# Nanobody mutants against the copper chaperone PCu(A)C

Target, PCu(A)C from Ahrensia marina: MSVAEDMIQSGRVQVQSSWARASVGTMRPTAAYMTLQNTGDQPIVVSAIESEISGKISMHQTVVNAEGISTMRPLKSIDLAPGEKFEFAPGNHHIMIMELKKALVKDKKFSLKLVFEDKSEKIVEVPVLGMGARSLGEK

Starting nanobody (VHH): QVQLQESGGGLVQPGGSLRLSCAASGSISSAVAVGWYRQAPGKQREPVAISFSSGSTWYAEPVKGRFTISRDNAQNKVYLQMNSLKPEDTAVYYCWLRQRIPYEDSWGQGTQVTVSS

Folding the sequences together gives this model.
């Protein structure tokens, strides 16, 4: 990693295991997943996720009540401590993709843009898997 | 929400040692991370030492080799052993815990560490 990349937040993040579910047309939301790791020695903040293929993208966390029932709540941002990994995964946290401009088709890919607090950006290529996929490597 | 209580701060001469302790009201083994931040007068709170649930640790560059974070998962305690203390280590030290679900932080009230010649 270059010295210039160490100075901006996007240069301190590593993205692994990105994927998304195929959509049912454009009218229903779908979800994307990835693992983020802060590889630097300073905090980073992901303030938004954007894409040319969608009018609205939001991050959501799982919240479990005392009875073990899961619900989803929005995340406005994700603060990663130095060395921290944050996982978007089914049953955990989601990137919700809404207002699609075109369908997400299995075996194609699209781009997500991570936007950081310091205004830096990172483009993530995201393969599209089947509508029922639960992990990278499934149908 | 997990509650955190620090102890062990105080006044110490340069070169001295202190051990900070943090008692958590809940499980630290299920958290994403536990650790210590500090805030010196006129500065932003900054991370000092972090212990991740994976077993890995992280230390801020100014404290590497001098500070050691440890934990007791059975007793839900987090420790910071601070050796070779310097005046620039003077700060309020905060115990910190990050939950996985919900993804939230908990903070202690802070304990003052003063290193003065």
């Amino acid at each position: 990693m270059s010295v210039a990349e160490d100075m901006i937040q996007s240069g301190r993040v590593q993205v692994q295991s990105s994927w998304a579910r195929a959509s049912v047309g454009t009218m229903r939301p779908t979800a994307a997943y990835m693992t983020l790791q802060n590889t630097g020695d300073q905090p980073i903040v992901v303030s938004a996720i954007e894409s040319e293929i969608s009018g609205k993208i939001s991050m959501h966390q799982t919240v479990v009540n005392a009875e073990g029932i899961s619900t989803m709540r929005p995340l406005k941002s994700i603060d990663l401590a130095p060395g921290e990994k944050f996982e978007f995964a089914p049953g955990n946290h989601h990137i919700m993709i809404m207002e699609l401009k075109k369908a997400l088709v299995k075996d194609k890919k699209f781009s997500l843009k991570l936007v950081f607090e310091d205004k830096s950006e990172k483009i993530v290529e995201v393969p599209v898997l089947g509508m029922g996929a639960r992990s990278l490597g499934e149908k | 929400q997990v509650q955190l209580q620090e102890s062990g701060g105080g006044l110490v001469q340069p070169g001295g040692s202190l051990r900070l302790s943090c008692a958590a009201s809940g499980s630290i083994s299920s958290a994403v991370a536990v650790g210590w931040y500090r805030q010196a007068p006129g500065k932003q709170r900054e991370p000092v030492a972090i212990s991740f649930s994976s077993g890995s640790t992280w230390y801020a560059e100014p404290v590497k080799g001098r500070f050691t974070i440890s934990r007791d998962n059975a007793q839900n305690k987090v420790y910071l052993q601070m050796n070779s203390l310097k005046p620039e280590d003077t700060a309020v030290y905060y115990c910190w815990l990050r939950q996985r679900i919900p993804y939230e932080d908990s903070w202690g009230q802070g304990t003052q560490v003063t290193v003065s010649s």

The site is mostly strand with adjoining loops. The binder's CDR3 meets target Q61, T62, V63, F86 and the acidic D79 and E84, while CDR1, CDR2 and framework P47 rest against target D41 and P82 to E84. Numbering is sequential along each chain, with no antibody scheme, and all mutations are in the binder.

All structures and outcomes here are computed, not measured, and real binding may differ. Each mutant is built on and compared with the current lead, initially the starting nanobody.

## 1. Y103F

The Y103F variant is predicted to lose affinity. In CDR3, Y103 lies against target F86 and hydrogen-bonds to E84 and the D79 backbone, while its own backbone bonds to Q61. Phenylalanine lacks the hydroxyl, which may explain why the mutant finds no reliable pose.

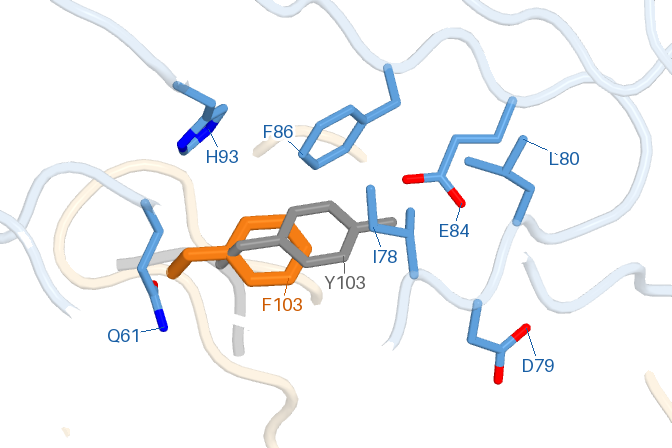
Y103F overlaid on the earlier pose near target D79, E84 and F86, with the old side chain gray, the new one orange and target residues blue. Dashes in these pictures mark polar contacts in a single prediction; the text goes by what most predictions agree on, which may be fewer bonds.

## 2. Y103F+D105Q

Following Y103F+D105Q, the modelled complex is much more stable. F103 sits against target L80 and F86, and binder W96 gains contact with target A81 and E84. D105 had no consistent partner, whereas Q105 hydrogen-bonds to target D79. Since Y103F alone fares worse, D105Q makes the difference here, probably by replacing a negative charge near D79 with a hydrogen-bond donor. This mutant becomes the current lead.

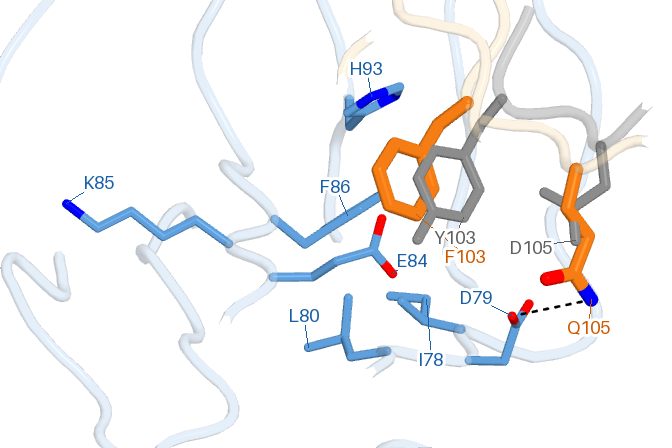
Y103F+D105Q with target D79, L80 and F86.

## 3. F103T

The predicted interface after F103T is plausibly less stable. The binder docks differently, with T103 touching target D118 instead of L80 and F86. Threonine is probably too small and polar to replace the ring on that hydrophobic patch.

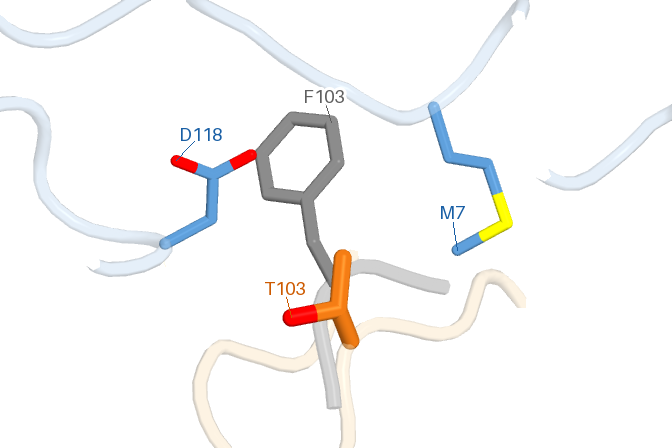
F103T near target M7 and D118, with the old binder overlaid on the new pose.

## 4. V32R

V32R, in CDR1, probably makes a better binder, according to the prediction. V32 only grazes target E84, and R32 grazes E84 and K85. These contacts do not explain the gain, though positive charge may suit the acidic surroundings. The current lead takes on R32.

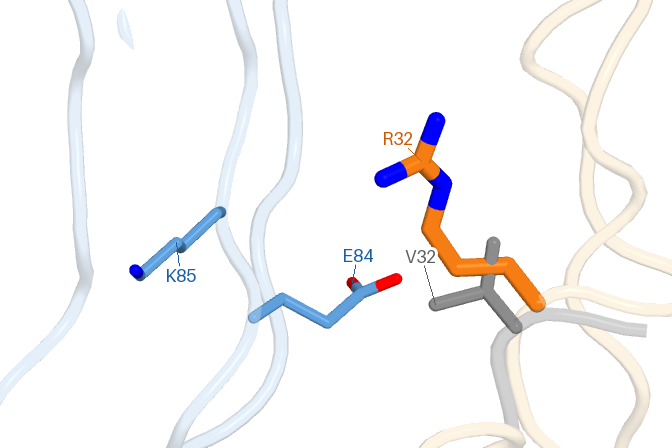
V32R beside target E84 and K85.

## 5. R98G

R98G lowers this binder's predicted affinity. R98, in CDR3, forms salt bridges with target D79 and E84 and hydrogen-bonds to the D79 backbone. Glycine holds no lasting contact and the pose changes, suggesting that the arginine anchors the binder.

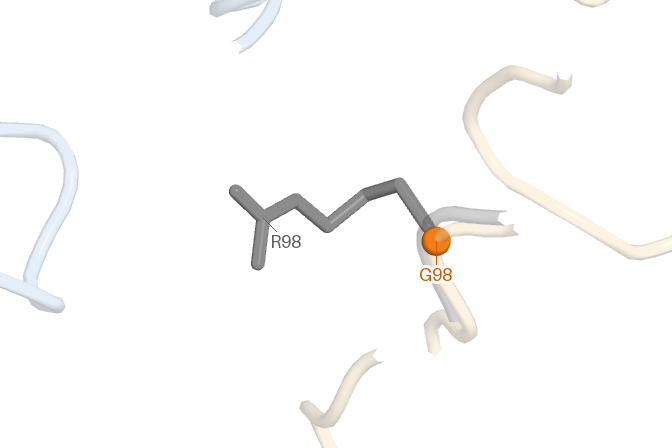
R98G, with the old binder overlaid on the new pose and no target residue close enough to draw.

## 6. R100T

The R100T variant is expected to bind the target better. R100, in CDR3, has no regular partner, while T100 makes a backbone hydrogen bond to target H93. Binder F103 also shifts from target L80 to I78. A smaller, uncharged side chain may let the loop settle closer. T100 joins the current lead.

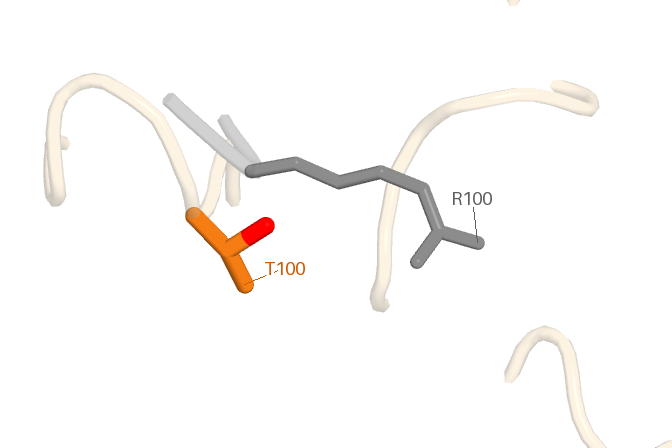
R100T, with no target residue close enough to draw.

## 7. I101N

The I101N variant roughly keeps its predicted affinity. Both residues rest on target V63, and asparagine adds a hydrogen bond to the V64 backbone. That bond may simply offset the loss of hydrophobic surface. The current lead keeps I101.

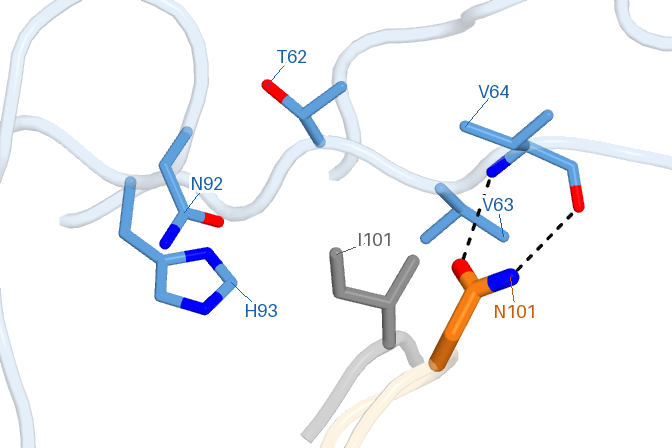
I101N near target T62, V63 and V64.

## 8. F103G+Q105E

Following F103G+Q105E, the complex is predicted to be much less stable. No dependable pose emerges. In the current lead, F103 nestles against target L75, I78 and F86 and bonds to Q61 through its backbone, while Q105 bonds to D79. Glycine removes the ring and glutamate brings negative charge back near D79, so either could be responsible.

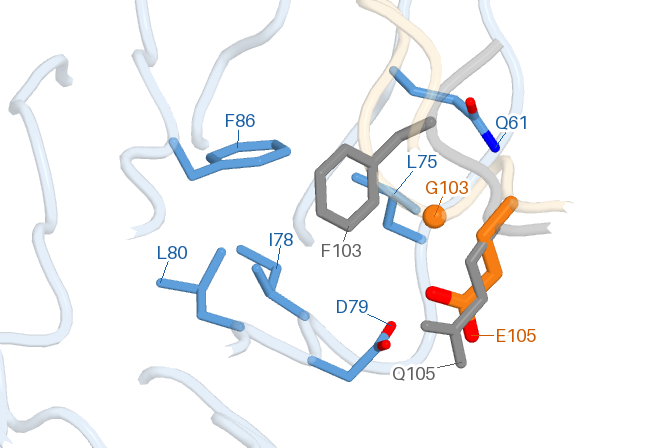
F103G+Q105E overlaid on the earlier pose near target L75, I78, D79 and F86.

## 9. P102L

The modelled interface after P102L is much less stable. Proline and leucine both only brush the target around Q61, V63 and R73, but their neighbours change. Binder I101 leaves target V63, and F103 loses its Q61 bond and slips from I78 to L80. The rigid proline probably holds CDR3 in shape.

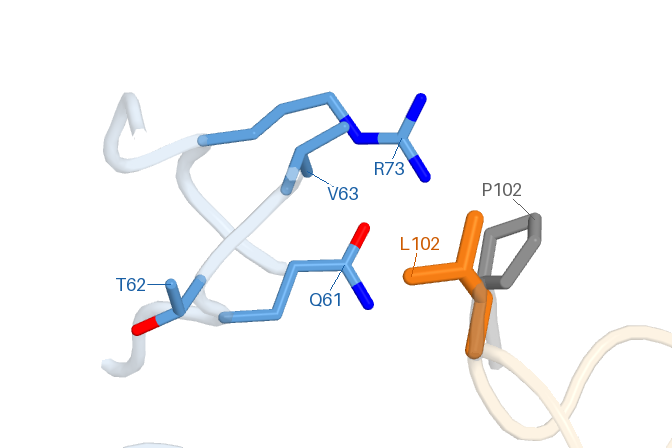
P102L near target Q61, T62, V63 and R73.

## 10. T100S

T100S is probably a neutral change for predicted binding. Serine does not maintain the backbone bond to target H93, so that bond appears dispensable. The earlier gain at this position may owe more to removing arginine. The current lead keeps T100.

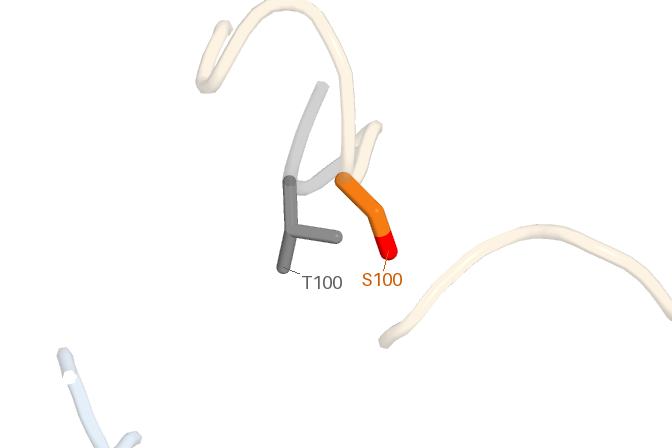
T100S, with no target residue near enough to show.

## 11. F52Y+E104Q

F52Y+E104Q lowers the computed affinity. In CDR2, F52 lies on target G83 and E84; tyrosine keeps G83 and bonds to the P82 backbone but loses E84. In CDR3, neutral Q104 gives up the salt bridge from E104 to target R73. That lost charge pair is a plausible cause, but neither mutation is tested alone.

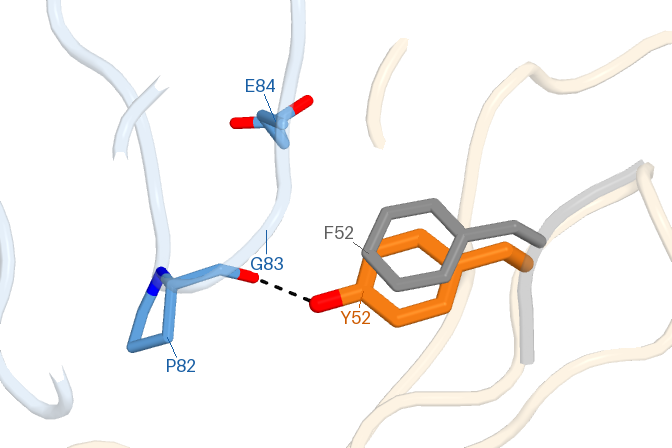
F52Y beside target P82, G83 and E84.

## 12. P102K+F103M

The P102K+F103M variant is expected to bind the target far worse. It has no well-defined pose. Lysine replaces the rigid proline and brings positive charge near target R73, while flexible methionine replaces the ring against L75, I78 and F86. Either could unsettle the loop.

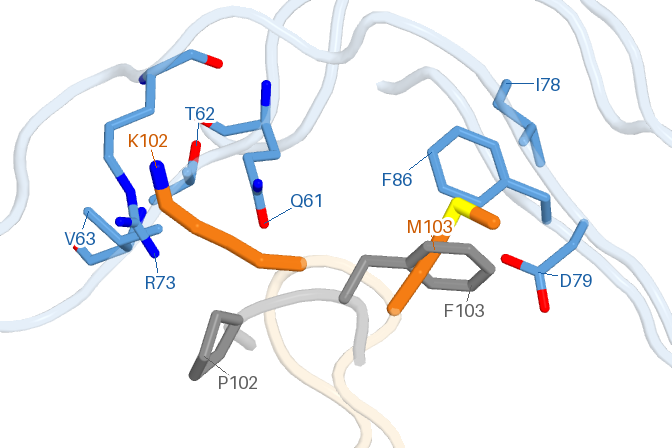
P102K+F103M overlaid on the earlier pose near target Q61, R73, I78 and F86.

## 13. I101L+F103Y

The I101L+F103Y variant loses predicted affinity. Y103 keeps the contacts of F103 and adds a hydrogen bond to the target's D79 backbone. L101 leaves target V63 and only skims T62, N92 and H93. This points toward the leucine, although the two effects are not separated.

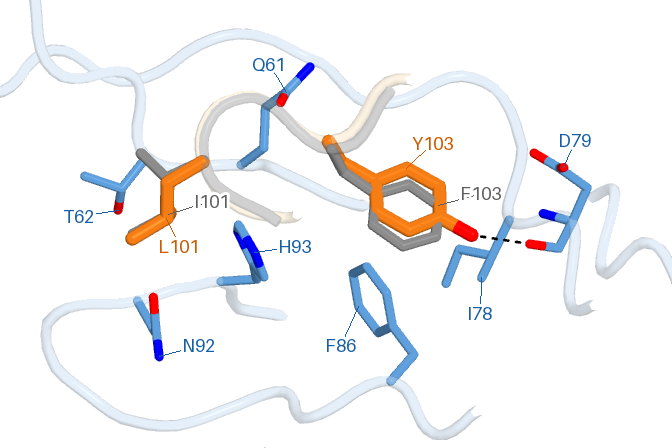
I101L+F103Y near target T62, D79, F86 and H93.

## 14. R98Y

Following R98Y, the computed complex is far less stable. The salt bridges to target D79 and E84 vanish, and the binder adopts another pose, with Y98 against target Q42 and P43. Glycine and tyrosine both displace the binder, so charge and reach probably matter more here than bulk.

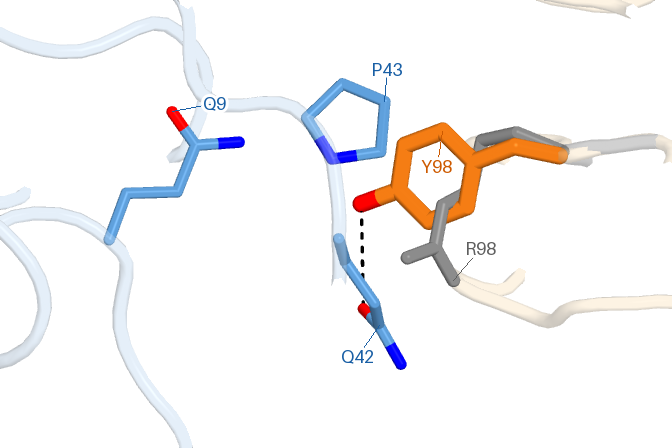
R98Y near target Q42 and P43, with the old binder overlaid on the new pose.

## 15. F52I+F103L

The interface after F52I+F103L is predicted to be much less stable. The binding position becomes uncertain. Aliphatic side chains replace the rings on target G83 and E84 and on L75, I78 and F86. Hydrophobicity alone seems insufficient for at least one of these positions.

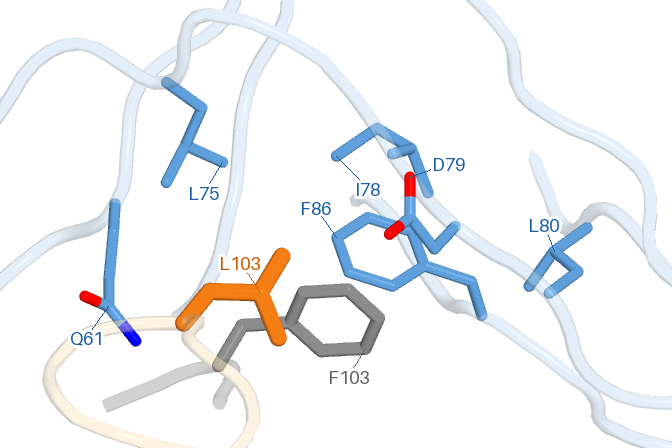
F103L near target L75, I78 and F86.

## 16. I50L+F103D

I50L+F103D probably makes a far worse binder in the model. No convincing pose is found. I50, in CDR2, has only marginal contact with target A81 and P82, whereas D103 puts a charge at the hydrophobic patch, close to target D79. The aspartate is the likelier cause, though it is not tested alone.

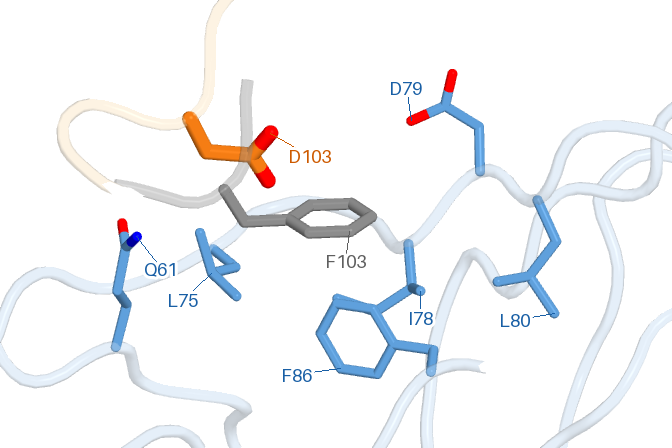
F103D near target L75, I78, D79 and F86.

## The best design

The best design carries V32R+R100T+Y103F+D105Q. It is predicted to bind far better than the starting nanobody, and its interface is modelled with confidence.

Final sequence: QVQLQESGGGLVQPGGSLRLSCAASGSISSARAVGWYRQAPGKQREPVAISFSSGSTWYAEPVKGRFTISRDNAQNKVYLQMNSLKPEDTAVYYCWLRQTIPFEQSWGQGTQVTVSS

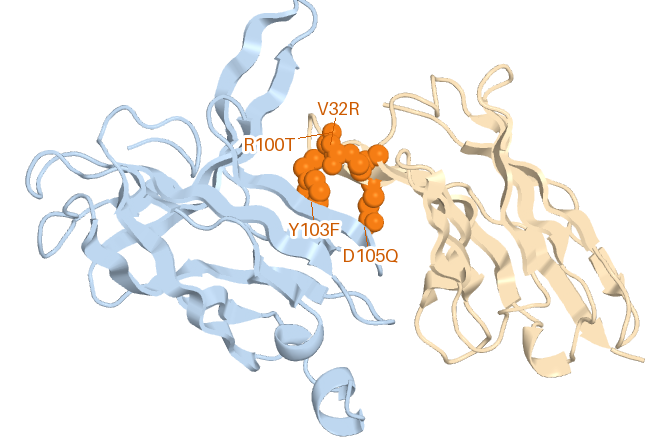
The final complex, with the target pale blue, the binder pale orange and the side chains that differ from the start as orange spheres.

## What this target wants

The predictions favor an interface carried by CDR3, with arginine at binder position 98 bridging target D79 and E84, and an aromatic ring at 103 against target L75, I78 and F86. Alongside F103, they favor a neutral hydrogen-bond donor, Q105, facing target D79. Proline suits binder position 102, threonine or serine suits 100, and isoleucine or asparagine suits 101, on target V63. Arginine is preferred to valine at binder position 32.

The best design also pairs binder E104 with target R73, and lays binder P47, F52, W58 and W96 across target D41, P43 and A81 to E84, though none of these is tested alone.

The predictions argue against replacing binder R98 or P102, removing the ring at 103, or placing negative charge near target D79. An added hydrogen bond does not by itself improve predicted binding.